The target is Protection of telomeres protein 1c (POT1C) from Arabidopsis thaliana, possibly just one domain of it. Its site spans several strands and nearby loops, mixing arginines and lysines with polar and aromatic side chains.

Target sequence: MAKKRDSPKLIKIKDAIKLINQEVSLIGIVLEQREPKQCRNNDWICTLRIIDDTYPSPGLTVNVYSRTLEQLPQIKNHDDMILFTRIKMQTFDSGKRVNAACSRWVSSFALFEGEDLILHADEDTSAVFVWDGTDAPPASILAK

Starting binder, an antibody Fv: VH: QLQLQESGPGLVKPSETLSLTCTVSGDSISSSSYYWGWIRQPPGKGLEWIGEIYHSGSTQYNPSLKSRVTISVDTSKNQFSLKLSSVTAADTAVYYCARLTTTIEWAGDYWFDYWGQGTLVTVSS VL: SYVLTQPPSVSVAPGQTARITCGGNNIGYTLVHWYQQPPGQAPVVVVYYDESRPSGIPERFSGSNSGNTATLTISRVEAGDEAVYYCQVWDSSSDHYVFGGGTKLTVL

Folding the sequences together gives this model.
């Protein structure tokens, strides 16, 4: 599939939950992380609950998939922020609940530590961003 | 409304082959969303997974039974079946067919959301 | 092979809370499903993915899974909850589904 966006267009969680079966990009504060689980196909999943200013309750559940346990997001602090790119909005429980899937094929994530994220520019650093509505983080951060 | 119903002989002689069919109604066995499985329960004991099949014919079996088990699917009849060869009294059990479902599309994280009512198969000479 | 250990029986008074455990090495890394089997009936799933409920299952059924223990919790237990309860995981090391031995819940 060669079709892609030049940069991710971020939307708010309240709008994302209406876009079932569509890929969205969004940023949120991680409120909860469930312990990682190994799926039947030997991939790993962790389940996050994230919020933003438009959807502070109950929050959006995001299932993050990776090949190895070490590739899952490593949430260190209660208020860490996470940027998701091209996650798929889904329903579950017979259509009564909404979650999102961050697949290892199409989706990506970038994790930002702490409430105030400040970039200390470096060629290969895990940069810290202060989100103010500007462009998405550099691709080097998303690859991590 | 989805229904699964087991059918087949209730009595099988030792060393013969146990053969059961599960008829699926109210949904298509050809759906890419589901696997179809067999589980058994000896009287007064717990549940044991036997194996499962996808509508393409792809199977997976409990390693402890694999040498004696064949599961097959007939999509034109909306059925799948179980054959267990060389049976002994230890194979006496209630046999259930069931559907496996998931909400995690590609990860294969499944559970048994619909079960047949079960059929007792007794292995006795 | 992977073994899931459940207590053989649990007894609770009506209105109280029953907790049924399922022990396994690193079970907290697996997704655990729970089935209720009333006497003489086929099993019915009551919890999937550790803590999710299917439609039609009352809120008083809940689950948790951490470390080496998964737990099915039934609050405000009713006589109709008497059944055998099974936990189930996928054992990725040997590629098969494993059920626990079952726990008989008695309401007295």
């Amino acid at each position: 599939m060669a079709k892609k966006r030049d940069s991710p267009k971020l939307i708010k969680i309240k709008d994302a939950i209406k876009l079932i079966n569509q890929e969205v990009s969004l940023i949120g504060i991680v409120l909860e992380q469930r312990e990682p689980k190994q799926c039947r196909n030997n991939d790993w999943i962790c389940t996050l609950r994230i919020i933003d200013d438009t959807y502070p309750s109950p929050g959006l559940t995001v299932n993050v998939y990776s090949r190895t346990l070490e590739q899952l997001p490593q949430i260190k602090n209660h208020d860490d922020m996470i940027l998701f790119t091209r996650i798929k909005m889904q329903t579950f429980d017979s259509g009564k609940r909404v979650n999102a899937a961050c697949s290892r094929w199409v989706s990506s994530f970038a994790l930002f530590e702490g409430e105030d994220l400040i970039l200390h520019a470096d060629e290969d650093t895990s940069a810290v961003f202060v989100w103010d509505g500007t462009d998405a983080p550099p691709a080097s951060i998303l690859a991590k | 409304q989805l229904q699964l119903q087991e059918s087949g002989p209730g009595l099988v002689k030792p060393s013969e082959t146990l053969s059961l069919t599960c008829t699926v109604s109210g949904d298509s066995i050809s759906s890419s969303s589901y696997y179809w499985g067999w589980i058994r329960q000896p009287p007064g004991k717990g549940l044991e997974w036997i194996g499962e099949i996808y509508h393409s014919g792809s199977t997976q079996y409990n390693p402890s039974l694999k040498s004696r088990v064949t599961i097959s699917v007939d999509t034109s009849k909306n059925q799948f079946s179980l054959k267990l060869s060389s049976v002994t009294a230890a194979d006496t059990a209630v046999y259930y067919c069931a559907r496996l479902t998931t909400t995690i599309e590609w990860a294969g994280d499944y559970w048994f959301d619909y079960w047949g009512q079960g059929t007792l198969v007794t292995v006795s000479s | 092979s992977y073994v899931l250990t459940q207590p053989p029986s649990v007894s609770v008074a009506p209105g109280q809370t029953a907790r049924i455990t399922c022990g396994g090495n690193n079970i907290g890394y697996t997704l655990v499903h729970w089935y209720q089997q009333p006497p003489g009936q086929a099993p019915v799933v009551v919890v999937y993915y550790d803590e999710s409920r299917p439609s039609g299952i009352p809120e008083r059924f809940s689950g948790s899974n951490s470390g080496n223990t998964a737990t099915l919790t039934i609050s405000r237990v009713e006589a109709g909850d008497e059944a055998v309860y099974y936990c189930q995981v996928w054992d990725s090391s040997s590629d098969h589904y494993v059920f626990g031995g079952g726990t008989k819940l008695t309401v007295l």

Binder residues are labelled heavy or light and numbered sequentially along each chain, not by an antibody scheme. All structures and effects on binding are computed, not measured, and reflect a model's judgement of the interface.

## Mutant 1

Heavy I104, in CDR-H3, rests against target Y65. What does the polar replacement heavy I104→N do?

Prediction: The mutation is predicted to be harmless, and the starting binder remains the working design. Asparagine still lies against target Y65. Neighbouring heavy T103 gains hydrogen bonds to target N63, Y65 and Q90, but losses elsewhere, including a salt bridge to target R34, may offset them.

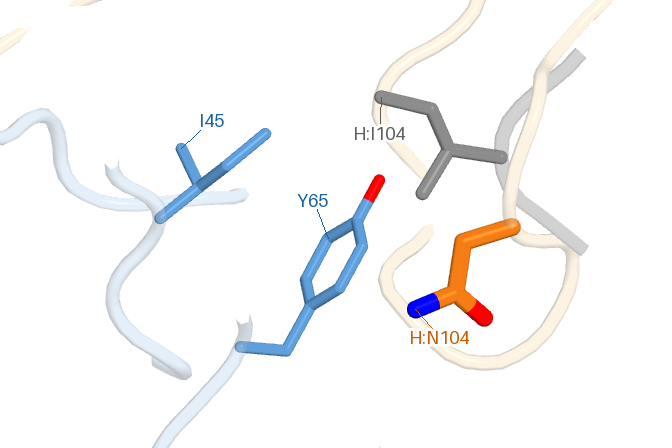
Heavy I104→N, with the old side chain in gray, the new one in orange, and target I45 and Y65 in blue. These views use one predicted model apiece and draw its polar contacts as dashes; only those that persist from model to model count as bonds in the text.

## Mutant 2

In CDR-L2, light E51 lies along target R34 and forms a salt bridge with it. Does shortening the acid, light E51→D, matter?

Prediction: Binding is predicted to be about the same, so glutamate stays. Aspartate keeps the salt bridge without the packing, which suggests that either acid can serve here.

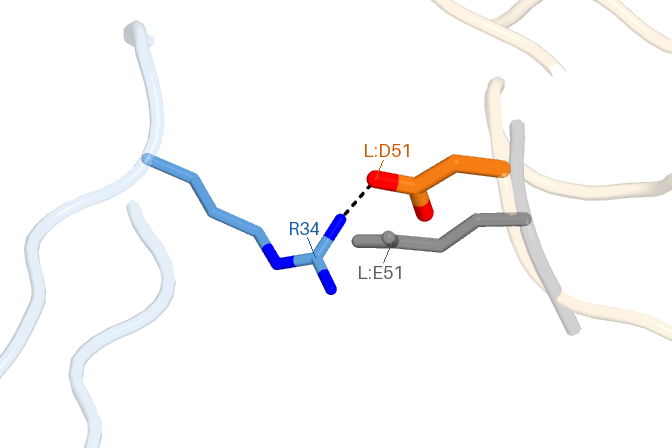
Light E51→D beside target R34.

## Mutant 3

What happens when heavy I104→D puts an acid in place of the isoleucine touching target Y65?

Prediction: This is a large predicted gain, and it enters the working design. Aspartate hydrogen-bonds to target N63, Y65 and Q90 while fitting against the first two. Since the similarly sized asparagine makes no difference, the likely advantage is the carboxylate, whose oxygens both accept hydrogen bonds from donors like these amides and the tyrosine hydroxyl.

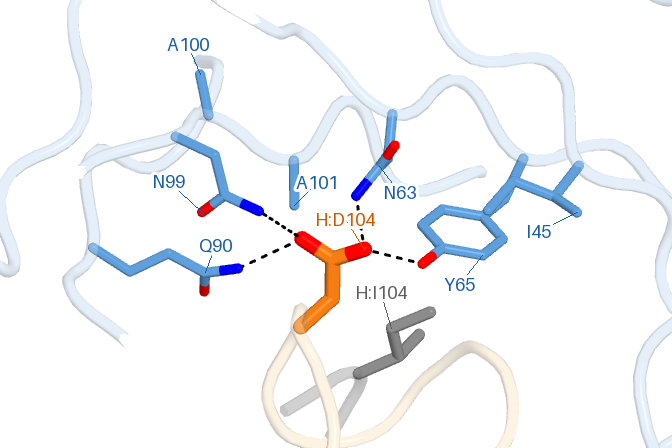
Heavy I104→D among target residues including N63, Y65 and Q90.

## Mutant 4

Light S52, in CDR-L2, hydrogen-bonds to target R34. How does light S52→E fare?

Prediction: With no real change in predicted binding, serine is retained. Glutamate forms salt bridges with target R34 and R97, but light Y48 and light R53 lose their hydrogen bonds to target R97. The new interactions may simply replace the old ones.

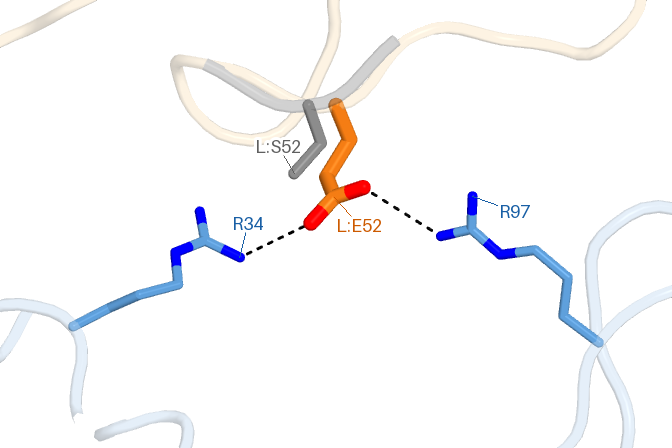
Light S52→E with target R34 and R97.

## Mutant 5

From CDR-L3, light Y97 makes a hydrogen bond to R40 in a target loop. What is the effect of light Y97→K?

Prediction: It is predicted to diminish binding greatly and is set aside. The binder cannot be placed reliably on the target, so no contacts explain the result. Repulsion between the lysine and target R40 is one plausible cause.

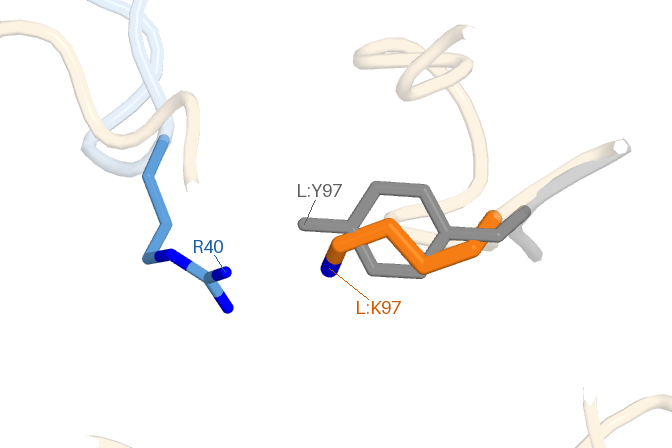
Light Y97→K and target R40, with the old binder laid onto the new pose.

## Mutant 6

How does an uncharged amide, light Y97→Q, compare with the tyrosine that bonds to target R40?

Prediction: The result is a predicted loss, and tyrosine stays. Glutamine only grazes target R40, and heavy D104 loses its hydrogen bonds to target N63, Y65 and Q90. Both replacements suggest that the tyrosine's reach and rigid ring help seat the wider interface.

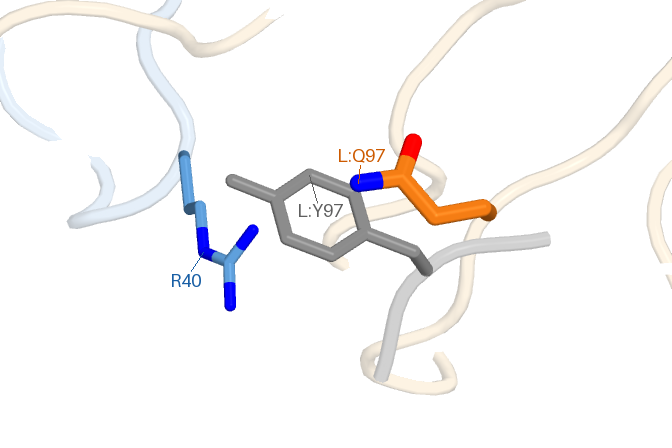
Light Y97→Q near target R40.

## Mutant 7

Heavy T103, in CDR-H3, hydrogen-bonds to target N63, touches target F92 and bonds through its backbone to target Q90. What follows from heavy T103→H?

Prediction: Histidine is predicted to be harmless but is not adopted. It preserves those contacts and adds a backbone hydrogen bond to target N99, while heavy D104 loses its bond to target Q90. The ring seems to fit by trading contacts.

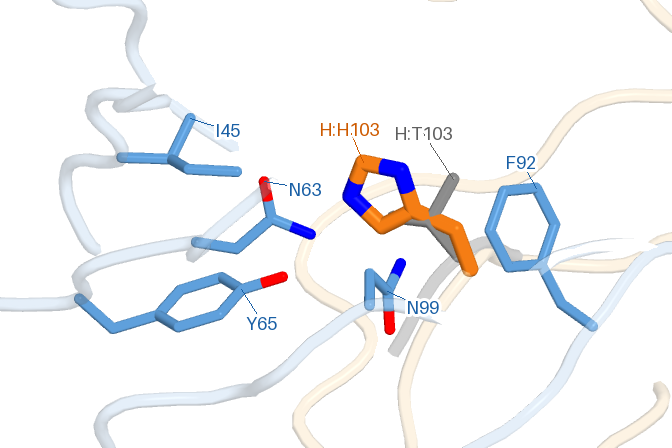
Heavy T103→H with target N63, Y65, F92 and N99.

## Mutant 8

Light S52 still offers target R34 a hydrogen bond. What does light S52→D bring?

Prediction: It is predicted to boost binding and is carried forward. The hydrogen bond becomes a salt bridge to target R34, with other contacts unchanged. Glutamate supplies the same charge without benefit, so the shorter acid probably helps by pairing with this arginine while sparing the bonds around target R97.

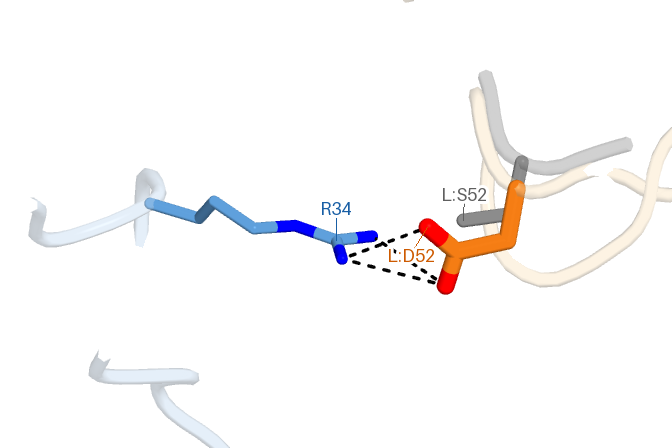
Light S52→D next to target R34.

## Mutant 9

In CDR-H3, heavy L100 has no consistent target contact and heavy W106 rests on target A101 and S103. Light G28, in CDR-L1, bonds through its backbone to target K37. What comes of heavy L100→M / heavy W106→L / light G28→Y?

Prediction: Together they leave predicted binding about level, and none is kept. Heavy L106 covers the same residues plus target Y65, light Y28 retains the backbone bond, and heavy M100 brushes target R40. The main contacts appear to survive, though opposing effects could be hidden within the set.

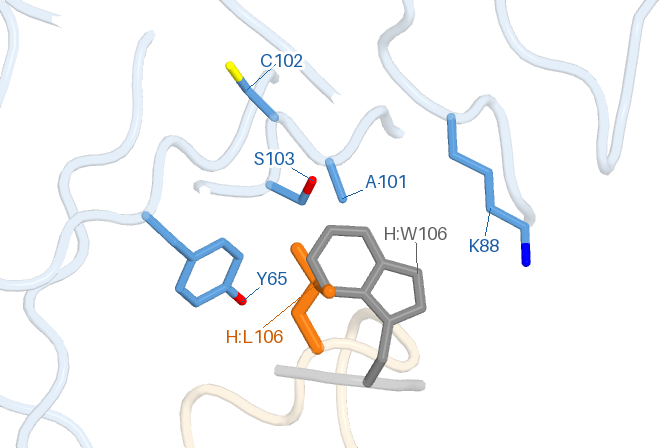
Heavy W106→L with target Y65, A101 and S103.

## Mutant 10

Heavy L100 lacks a steady partner, heavy D109 in CDR-H3 hydrogen-bonds to the backbone of target R40, and framework residue light Y48 bonds to target R97. How does heavy L100→M / heavy D109→W / light Y48→D perform?

Prediction: The combination is predicted to be very harmful and is dropped. Heavy W109 spreads over target K37 through R40 and I45, light D48 forms a salt bridge with target R97, and heavy M100 stays unengaged. However, heavy E52 loses its salt bridge to target R40, and heavy D104 its bond to target N63. The bulky tryptophan may displace these polar contacts, but its role is not isolated.

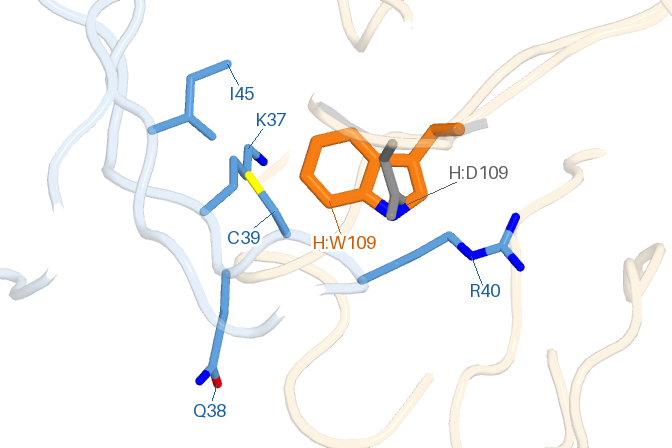
Heavy D109→W with target K37, Q38, C39, R40 and I45.

## Mutant 11

Neither heavy Q60, in CDR-H2, nor heavy L100 holds a steady target contact, and light T30 in CDR-L1 only skims target K37 and Q38. What about heavy Q60→Y / heavy L100→E / light T30→K?

Prediction: The set is predicted to be helpful, and all three join the working design. Heavy Y60 and heavy E100 just reach target R40, light K30 grazes target K37, and heavy Y110 now settles against target R40. Extra negative charge near that arginine may contribute, but such faint contacts explain little and no single mutation can be credited.

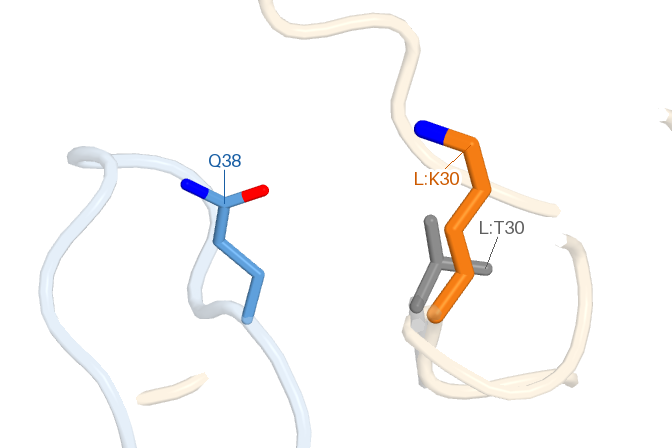
Light T30→K near target Q38.

## Mutant 12

Heavy T103 now bonds to target N63, touches target F92 and makes a backbone bond to target N99, while heavy D109 hardly meets target R40. Does heavy T103→V / heavy D109→Y shift the balance?

Prediction: The pair is predicted to be neutral, leaving the working design as it is. Valine lacks the hydroxyl to bond with target N63 but keeps the other two contacts, and heavy Y109 leans on target I45. Added packing may compensate for the missing bond.

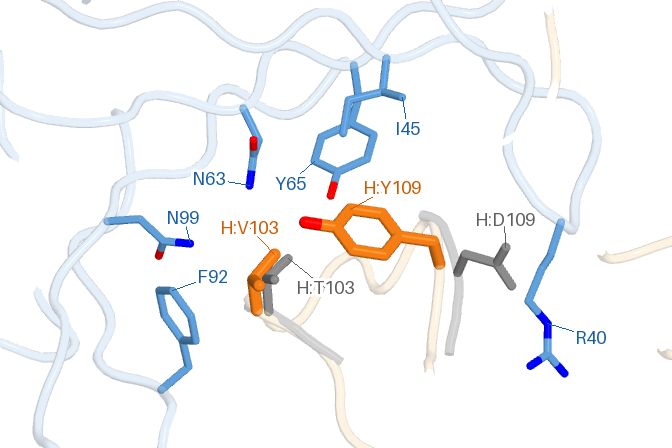
Heavy T103→V / heavy D109→Y with target R40, I45, N63, F92 and N99.

## Mutant 13

Heavy D109 remains at the fringe of target R40. What if heavy D109→E lengthens it by one carbon?

Prediction: Binding is predicted to diminish, so aspartate stays. Glutamate touches target C39 and bonds to the backbone of target R40, while CDR-H2 picks up contacts at the target's C-terminal end. Heavy T103 and heavy D104 both lose bonds to target N63, and the latter also to target Y65. The binder seems to shift at the expense of this network.

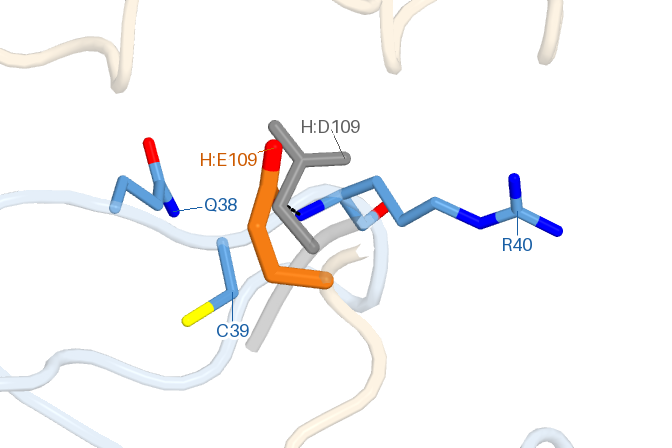
Heavy D109→E with target Q38, C39 and R40, the old binder overlaid on the new pose.

## Mutant 14

Heavy G108, in CDR-H3, shares a backbone-to-backbone hydrogen bond with target R40. What does adding a side chain, heavy G108→V, do?

Prediction: A predicted loss is probable, though not certain, and glycine is kept. Valine presses against target R40 and N41 and still bonds to the arginine through its backbone. Heavy T103 loses its bond to target N63, and heavy Y110 leaves target R40. Glycine may let the loop approach in a way a branched residue cannot.

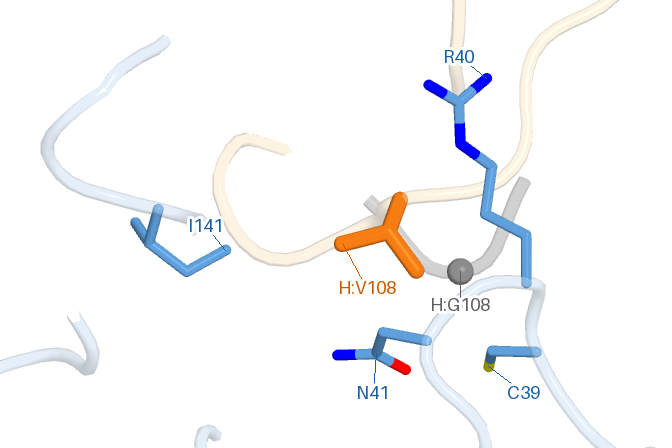
Heavy G108→V with target C39, R40, N41 and I141, the old binder superposed on the new pose.

## The final design

Mutant 11 is the best overall, a large predicted gain over the start with a confidently modelled interface. It carries heavy Q60→Y / heavy L100→E / heavy I104→D / light T30→K / light S52→D.

Final sequence: VH: QLQLQESGPGLVKPSETLSLTCTVSGDSISSSSYYWGWIRQPPGKGLEWIGEIYHSGSTYYNPSLKSRVTISVDTSKNQFSLKLSSVTAADTAVYYCARETTTDEWAGDYWFDYWGQGTLVTVSS VL: SYVLTQPPSVSVAPGQTARITCGGNNIGYKLVHWYQQPPGQAPVVVVYYDEDRPSGIPERFSGSNSGNTATLTISRVEAGDEAVYYCQVWDSSSDHYVFGGGTKLTVL

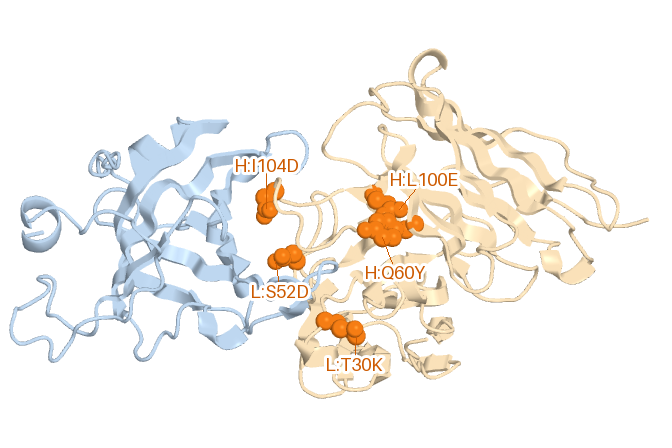
The whole final complex, with the target in pale blue, the binder in pale orange and side chains that differ from the start as orange spheres.

## What this target wants

The predictions favor short, well-placed acids: aspartate at heavy 104 against target N63, Y65 and Q90, and aspartate at light 52 against target R34. Either acid suits light 51. Further modelled salt bridges join light D50 to target K37 and heavy E105 to target K88, though neither position is varied.

Around target R40, they favor tyrosine at light 97 and probably glycine at heavy 108, alongside contacts from heavy E52, heavy Y110 and light W90. Heavy Y60, heavy E100 and light K30 are supported only as a group. Heavy 103 appears tolerant, as does heavy 106 in the one combination tested.

The predictions disfavor lysine or glutamine at light 97 and glutamate at heavy 109. Bulk at heavy 109 is uncertain, since tyrosine appears in a neutral set and tryptophan in a very harmful one. Above all, they argue against adding contacts at the cost of the hydrogen bonds around heavy D104, whose disruption accompanies several predicted losses.